# Side-chain substitutions in a minibinder against a peptidase inhibitor family I36 protein

The starting design was a helical minibinder of 92 residues, modelled against a loop-rich surface of a peptidase inhibitor family I36 protein. All structures and binding effects described here were computed, and none was measured.

Target sequence: MAVGAALAASLLTASPAVAMWIDDNPGPAVDSCPPGNVCVYDALIPVGMTPEHRYYYYGSYNFVNETNDHTVWNNQTGGARALLCLGYNGTNCTVTIPAGQAFHGSLTPYNSIKLVP

Starting design: MSEFEKRLLKIKKVLIRLREKGKEVGAIPASEVDRLANEAIKKVDESLEEYLKTGGKVDEEATIKQNAKNLIDVVEKLGIDPKDVEKIARSV

Helix 1 of the binder lay along target residues Val47 to Thr50 and reached the backbone of Pro28. Helix 3 met the same loop at target Asp42, Ile45, Val47 and Met49, with binder Lys65 forming a salt bridge to Asp42. Helix 4 covered target Ile45 and extended toward Trp21, Asp23, Asn25 and His104. Each variant was built on the best design so far, termed the incumbent, and compared with it.

## Helix 1 beside target Gly48 and Thr50

The substitution R7T replaced a binder arginine that rested against target Gly48 and Thr50. Predicted affinity decreased sharply, and the starting design was kept. The variant could not be placed reliably on the target, so no contacts could be assigned to the threonine. Its short side chain probably lacked the reach of arginine.

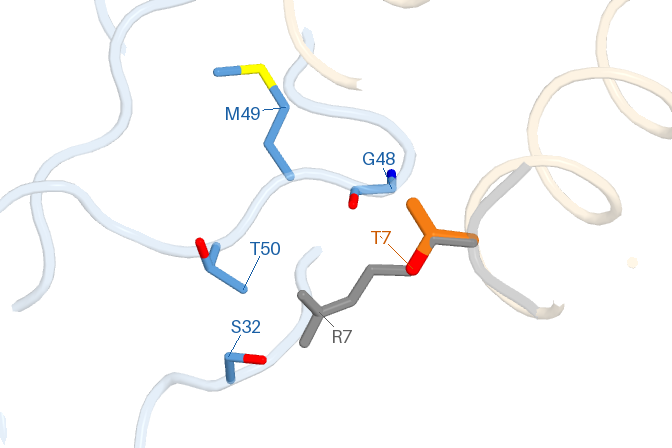
R7T near target Ser32, Gly48, Met49 and Thr50, with the variant overlaid on the earlier pose, the old side chain in gray, the new one in orange and target residues in blue. Each close-up shows one of several predicted models, with close polar atoms joined by dashes; the text counts only contacts that most of the models share.

R7I exchanged the same arginine, with its contacts to target Gly48 and Thr50, for a hydrophobic residue. The modelled interface deteriorated severely, again leaving no dependable binding geometry. Nonpolar bulk apparently could not stand in for a long, flexible, positively charged side chain.

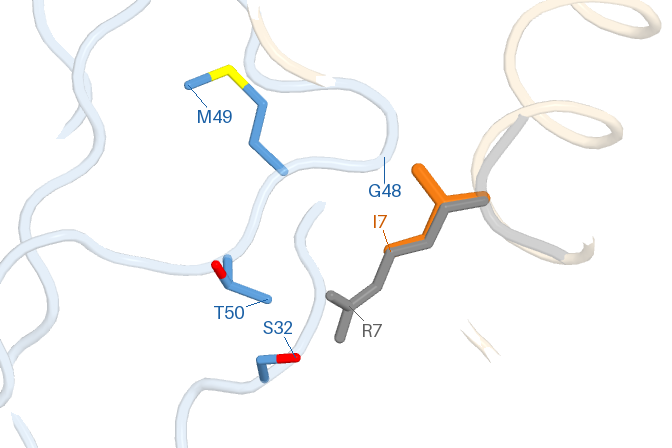
R7I overlaid on the earlier pose, beside target Ser32, Gly48, Met49 and Thr50.

## Target Trp21 and the loop around Val47

In binder helix 4, K83W put tryptophan in place of a lysine that lay against target Trp21. Predicted affinity decreased, and the variant was set aside. The new ring touched both Trp21 and Asp23, but binder Pro82 lost its packing with target Ile45, as did binder Glu86 with target His104. Accommodating the indole may have disturbed the neighbouring part of the helix.

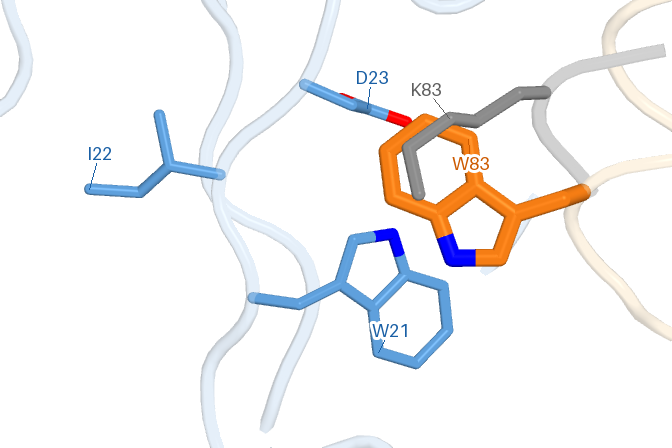
K83W with target Trp21, Ile22 and Asp23.

A68N introduced an amide into binder helix 3, where alanine had contacted target Met49. The modelled interface improved, and this variant became the incumbent. Asn68 retained the Met49 contact and formed hydrogen bonds to the backbone of target Ile45 and Val47, although binder Pro82 lost contact with Ile45. Loops often leave backbone polar groups available, and pairing them with a short amide was the likely source of the gain.

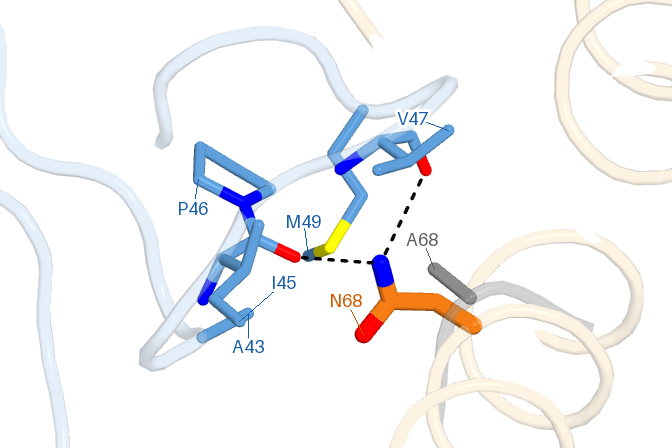
A68N among target Ala43, Ile45, Pro46, Val47 and Met49.

Binder Ala89, in helix 4, only grazed target Val47 before A89F enlarged it. Predicted affinity was essentially unchanged, so alanine was retained. The phenylalanine reached target Ala29, Pro46 and Val47, while binder Glu86 came into contact with target Asp23. Crowding those acidic residues might have offset the added packing, but the contacts did not settle the question.

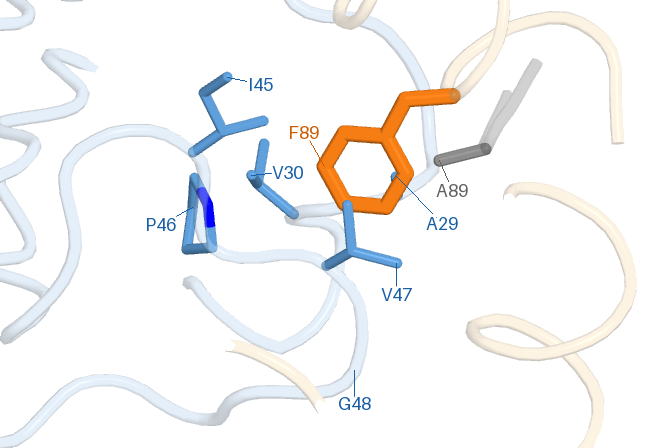
A89F beside target Ala29, Val30 and the stretch from Ile45 to Gly48.

I64W altered a helix 3 isoleucine of the binder that sat against target Met49. A large decrease in predicted affinity followed, and the substitution was dropped. No trustworthy arrangement of the complex emerged. One plausible reading was that the space beside Met49 could hold an aliphatic side chain but not a broad, rigid indole.

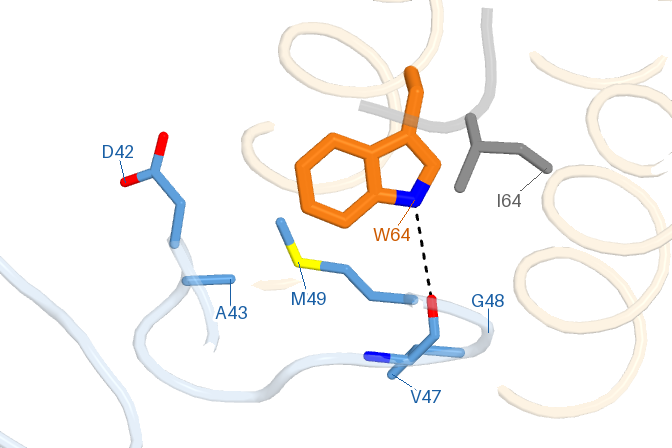
I64W with target Asp42, Ala43, Val47, Gly48 and Met49.

The next variant combined L71W in helix 3 with R90S in helix 4. Binder Leu71 had contacted target Val47, whereas Arg90 had only brushed target Asn25 and Gly27. Together the substitutions made the modelled interface deteriorate, and neither was kept. Trp71 touched target Ile45 and Val47, Ser90 hydrogen-bonded to Asn25, and binder Glu61 gained a hydrogen bond to target Thr50. However, binder Asn68 lost its bond to the Ile45 backbone. The tryptophan may have interfered with that bond, though the effects of the two substitutions could not be separated.

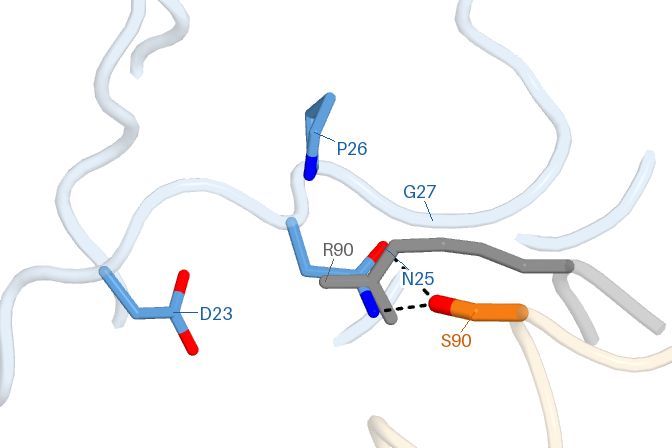
R90S near target Asp23, Asn25, Pro26 and Gly27.

R7E reversed the charge of binder Arg7, which in the incumbent lay against target Gly48 and hydrogen-bonded to its backbone. Predicted affinity decreased steeply, and the binder's placement became uncertain. Glutamate cannot donate a hydrogen bond to a backbone carbonyl, and it may also have been repelled by nearby target Asp31. Taken with the threonine and isoleucine variants, this suggested that the site depended on arginine's combination of reach, donor groups and positive charge.

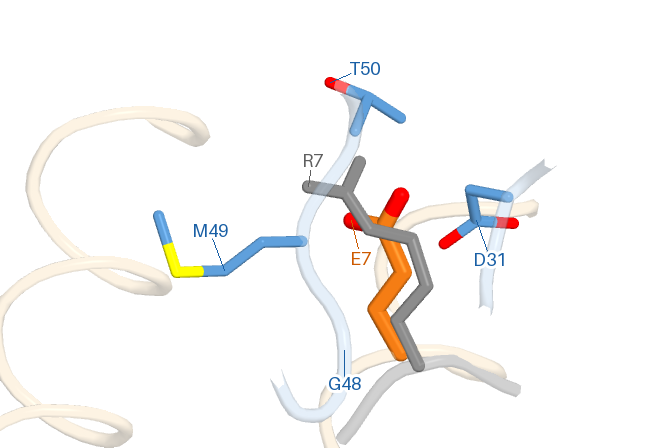
R7E beside target Asp31, Gly48, Met49 and Thr50.

L71V shortened the binder leucine that touched target Val47. The modelled interface deteriorated, and leucine stayed. Val71 made no consistent contact with the target, probably because it could not span the gap to Val47. The lower helix propensity of valine may have added to the cost.

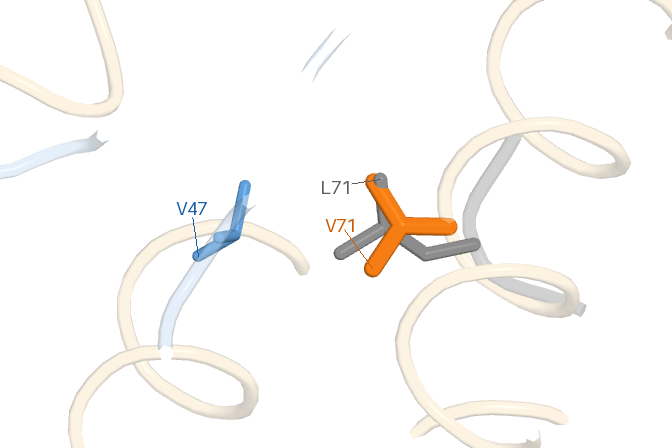
L71V opposite target Val47.

## Helix 4 against target Trp21 and Asp23

P82V replaced the binder proline that rested on target Trp21. Predicted affinity stayed about level, and the incumbent was retained. Valine made the same contact, suggesting that either compact nonpolar residue could serve against the indole.

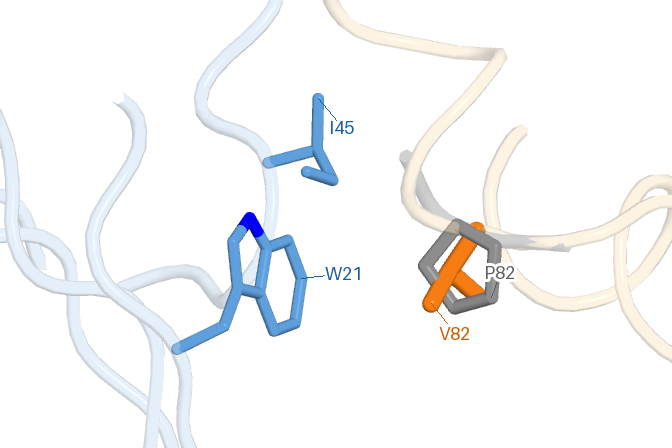
P82V with target Trp21 and Ile45.

K83A trimmed the adjacent binder lysine, also in contact with target Trp21, to a methyl group. The modelled interface neither improved nor deteriorated appreciably, and the substitution was not adopted. Ala83 made only marginal contact with Trp21, while binder Ala89 came to rest against target Ala29. The lysine's packing and charge therefore seemed to contribute little.

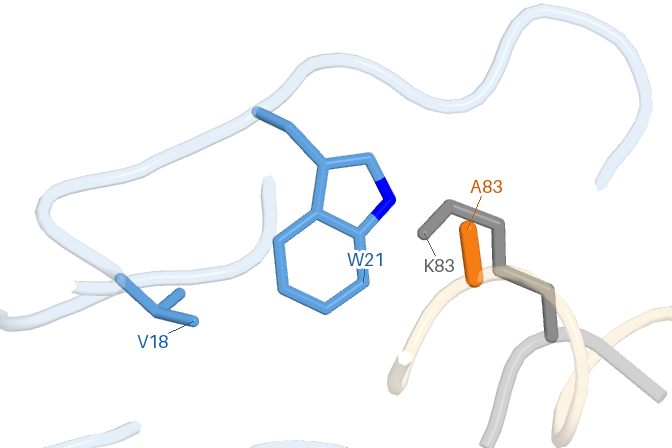
K83A near target Val18 and Trp21.

K83W was then paired with E86H. Binder Lys83 had touched target Trp21, and Glu86 had packed and hydrogen-bonded with target His104 while lying close to the like-charged Asp23. Predicted affinity decreased for the pair, which was discarded. Trp83 again contacted Trp21 and Asp23. His86 gave up His104, hydrogen-bonded to Asp23 and the Asn25 backbone, and lay against Asp23 and Pro26. Because K83W had been unfavourable alone in the starting design, it may have accounted for the loss, and the effect of the histidine remained unresolved.

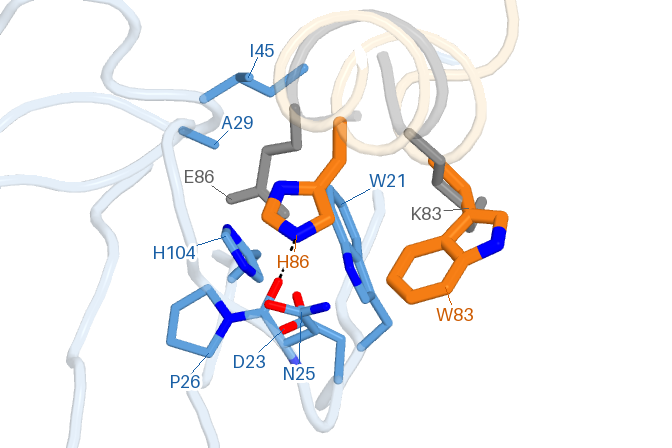
K83W and E86H with target Trp21, Asp23, Asn25, Pro26 and His104.

## Helix 1 against target Val47

I11F placed an aromatic ring where a binder isoleucine had met target Val47. The modelled interface deteriorated, leaving the incumbent in place. Phe11 still touched Val47, but binder Leu71 no longer did. Positions 11 and 71 approached the same valine from different helices, so the larger ring probably made its contact at the expense of the leucine.

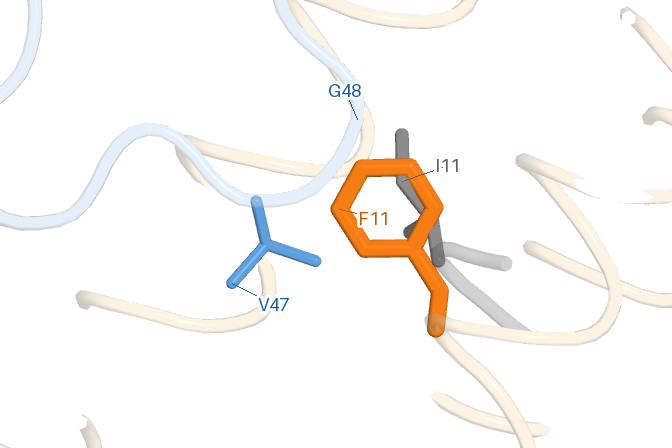
I11F beside target Val47 and Gly48.

## Helix 4 along target Asp23 to Ala29

K83R and R90K together swapped the identities of two basic binder residues. Lys83 had rested on target Trp21, and Arg90 had made only glancing contact with target Asn25 and Gly27. Predicted affinity increased, and both substitutions joined A68N in the new incumbent. Arg83 kept the Trp21 contact, whereas Lys90 formed a salt bridge with target Asp23, hydrogen-bonded to the Asn25 backbone and lay against Pro26.

Elsewhere, binder Glu86 gained a hydrogen bond to target Trp21 and contact with Asp23, and binder Arg7 traded its bond to the target Gly48 backbone for one to Ser32. The charge pairing at position 90 offered the likeliest explanation for the gain, but neither substitution was tested alone.

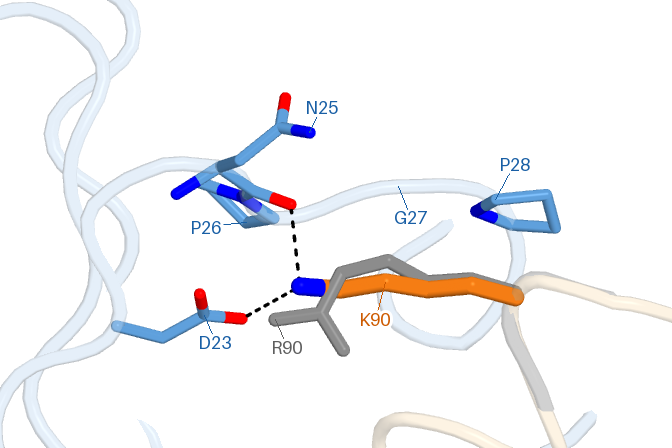
R90K near target Asp23 and Asn25 to Pro28, with the previous binder overlaid on the new pose.

E86M removed the charge of a binder glutamate that hydrogen-bonded to target Trp21 and His104 and pressed against both His104 and the acidic Asp23. The modelled interface improved greatly, and the variant took over as incumbent. Met86 lay against target Ala29 and His104. Binder Lys10 gained a hydrogen bond to the Ala29 backbone, while binder Ile72 lost contact with target Ile45. Relief of the repulsion with Asp23, together with flexible nonpolar packing, probably outweighed the hydrogen bonds that were given up.

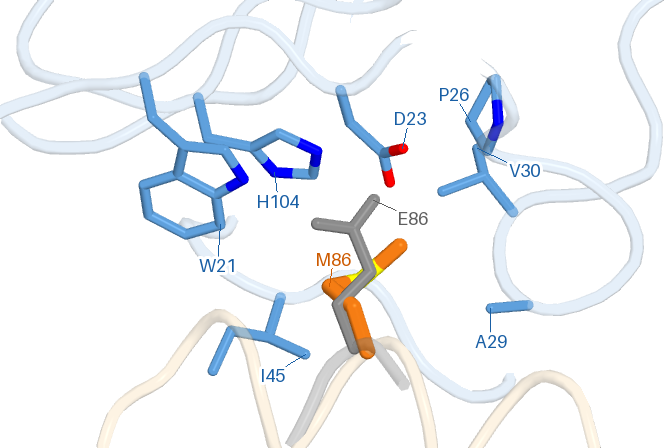
E86M among target Trp21, Asp23, Pro26, Ala29, Ile45 and His104.

A89V added branching to binder Ala89, which by then rested against target Ala29. Predicted affinity decreased, and alanine was kept. Val89 contacted target Val47 instead. Binder Met86 gained contact with target Pro26, and Lys90 touched target Asp24 and bonded to its backbone. Against this, binder Lys10 lost its bond to the target Pro28 backbone, and binder Ile11 and Pro82 parted from target Gly48 and Ile45, respectively. Size alone was an unlikely cause, since phenylalanine had been tolerated in an earlier incumbent. Branching close to the helix backbone, or the altered neighbours at positions 86 and 90, may have made valine a poorer fit.

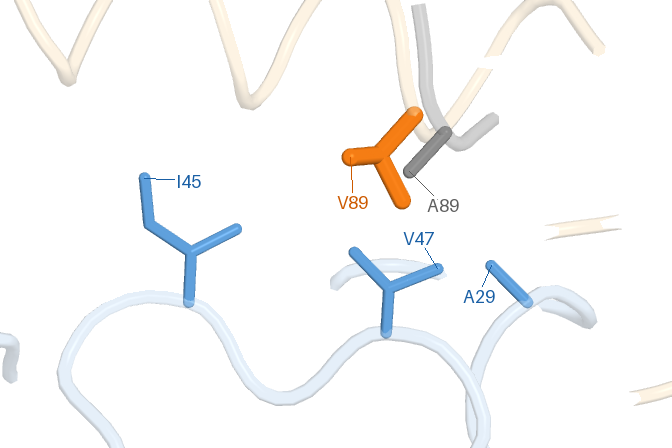
A89V with target Ala29, Ile45 and Val47.

## The interface as a whole

The best design overall carried A68N, K83R, E86M and R90K. Its predicted affinity was far higher than that of the starting design, and its interface was modelled with confidence.

Final design: MSEFEKRLLKIKKVLIRLREKGKEVGAIPASEVDRLANEAIKKVDESLEEYLKTGGKVDEEATIKQNNKNLIDVVEKLGIDPRDVMKIAKSV

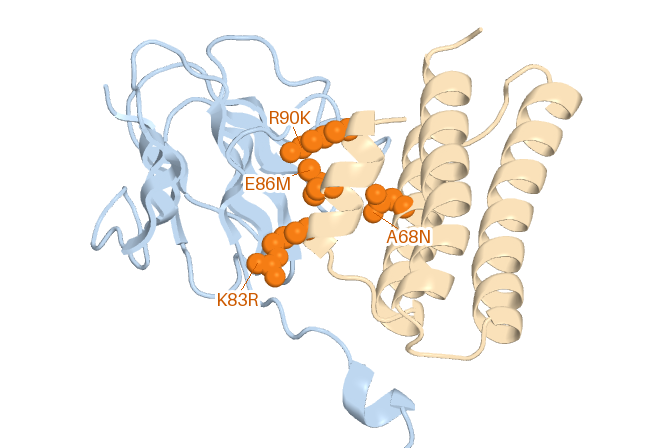
The whole final complex, with the target in pale blue, the binder in pale orange and the side chains that differ from the start as orange spheres.

On binder helix 1, the predictions favoured arginine at position 7, where every replacement tried was very costly. In the final model, Arg7 and Lys10 both formed salt bridges with target Asp31, and Lys10 also bonded to the backbone of Pro28 and Ala29. Around target Val47 and Met49, they favoured medium-sized aliphatic residues at binder positions 11, 64 and 71, with asparagine at 68 to engage the loop backbone. Binder Lys65 and Val85 contacted target Asp42 and Ile45, respectively, but like Lys10 they were never varied.

On helix 4, the predictions favoured uncharged, flexible methionine at position 86 and, less certainly, lysine at 90 within reach of target Asp23. Binder positions 82 and 83 were more permissive, and alanine sufficed at 89. The features to avoid were an acidic side chain beside target Asp23, valine at binder position 71 or 89, and large aromatic rings at 11, 64, 83 and possibly 71. Added bulk often made new contacts while displacing existing ones, and the modelled surface responded better to side chains that matched its local charge and exposed backbone.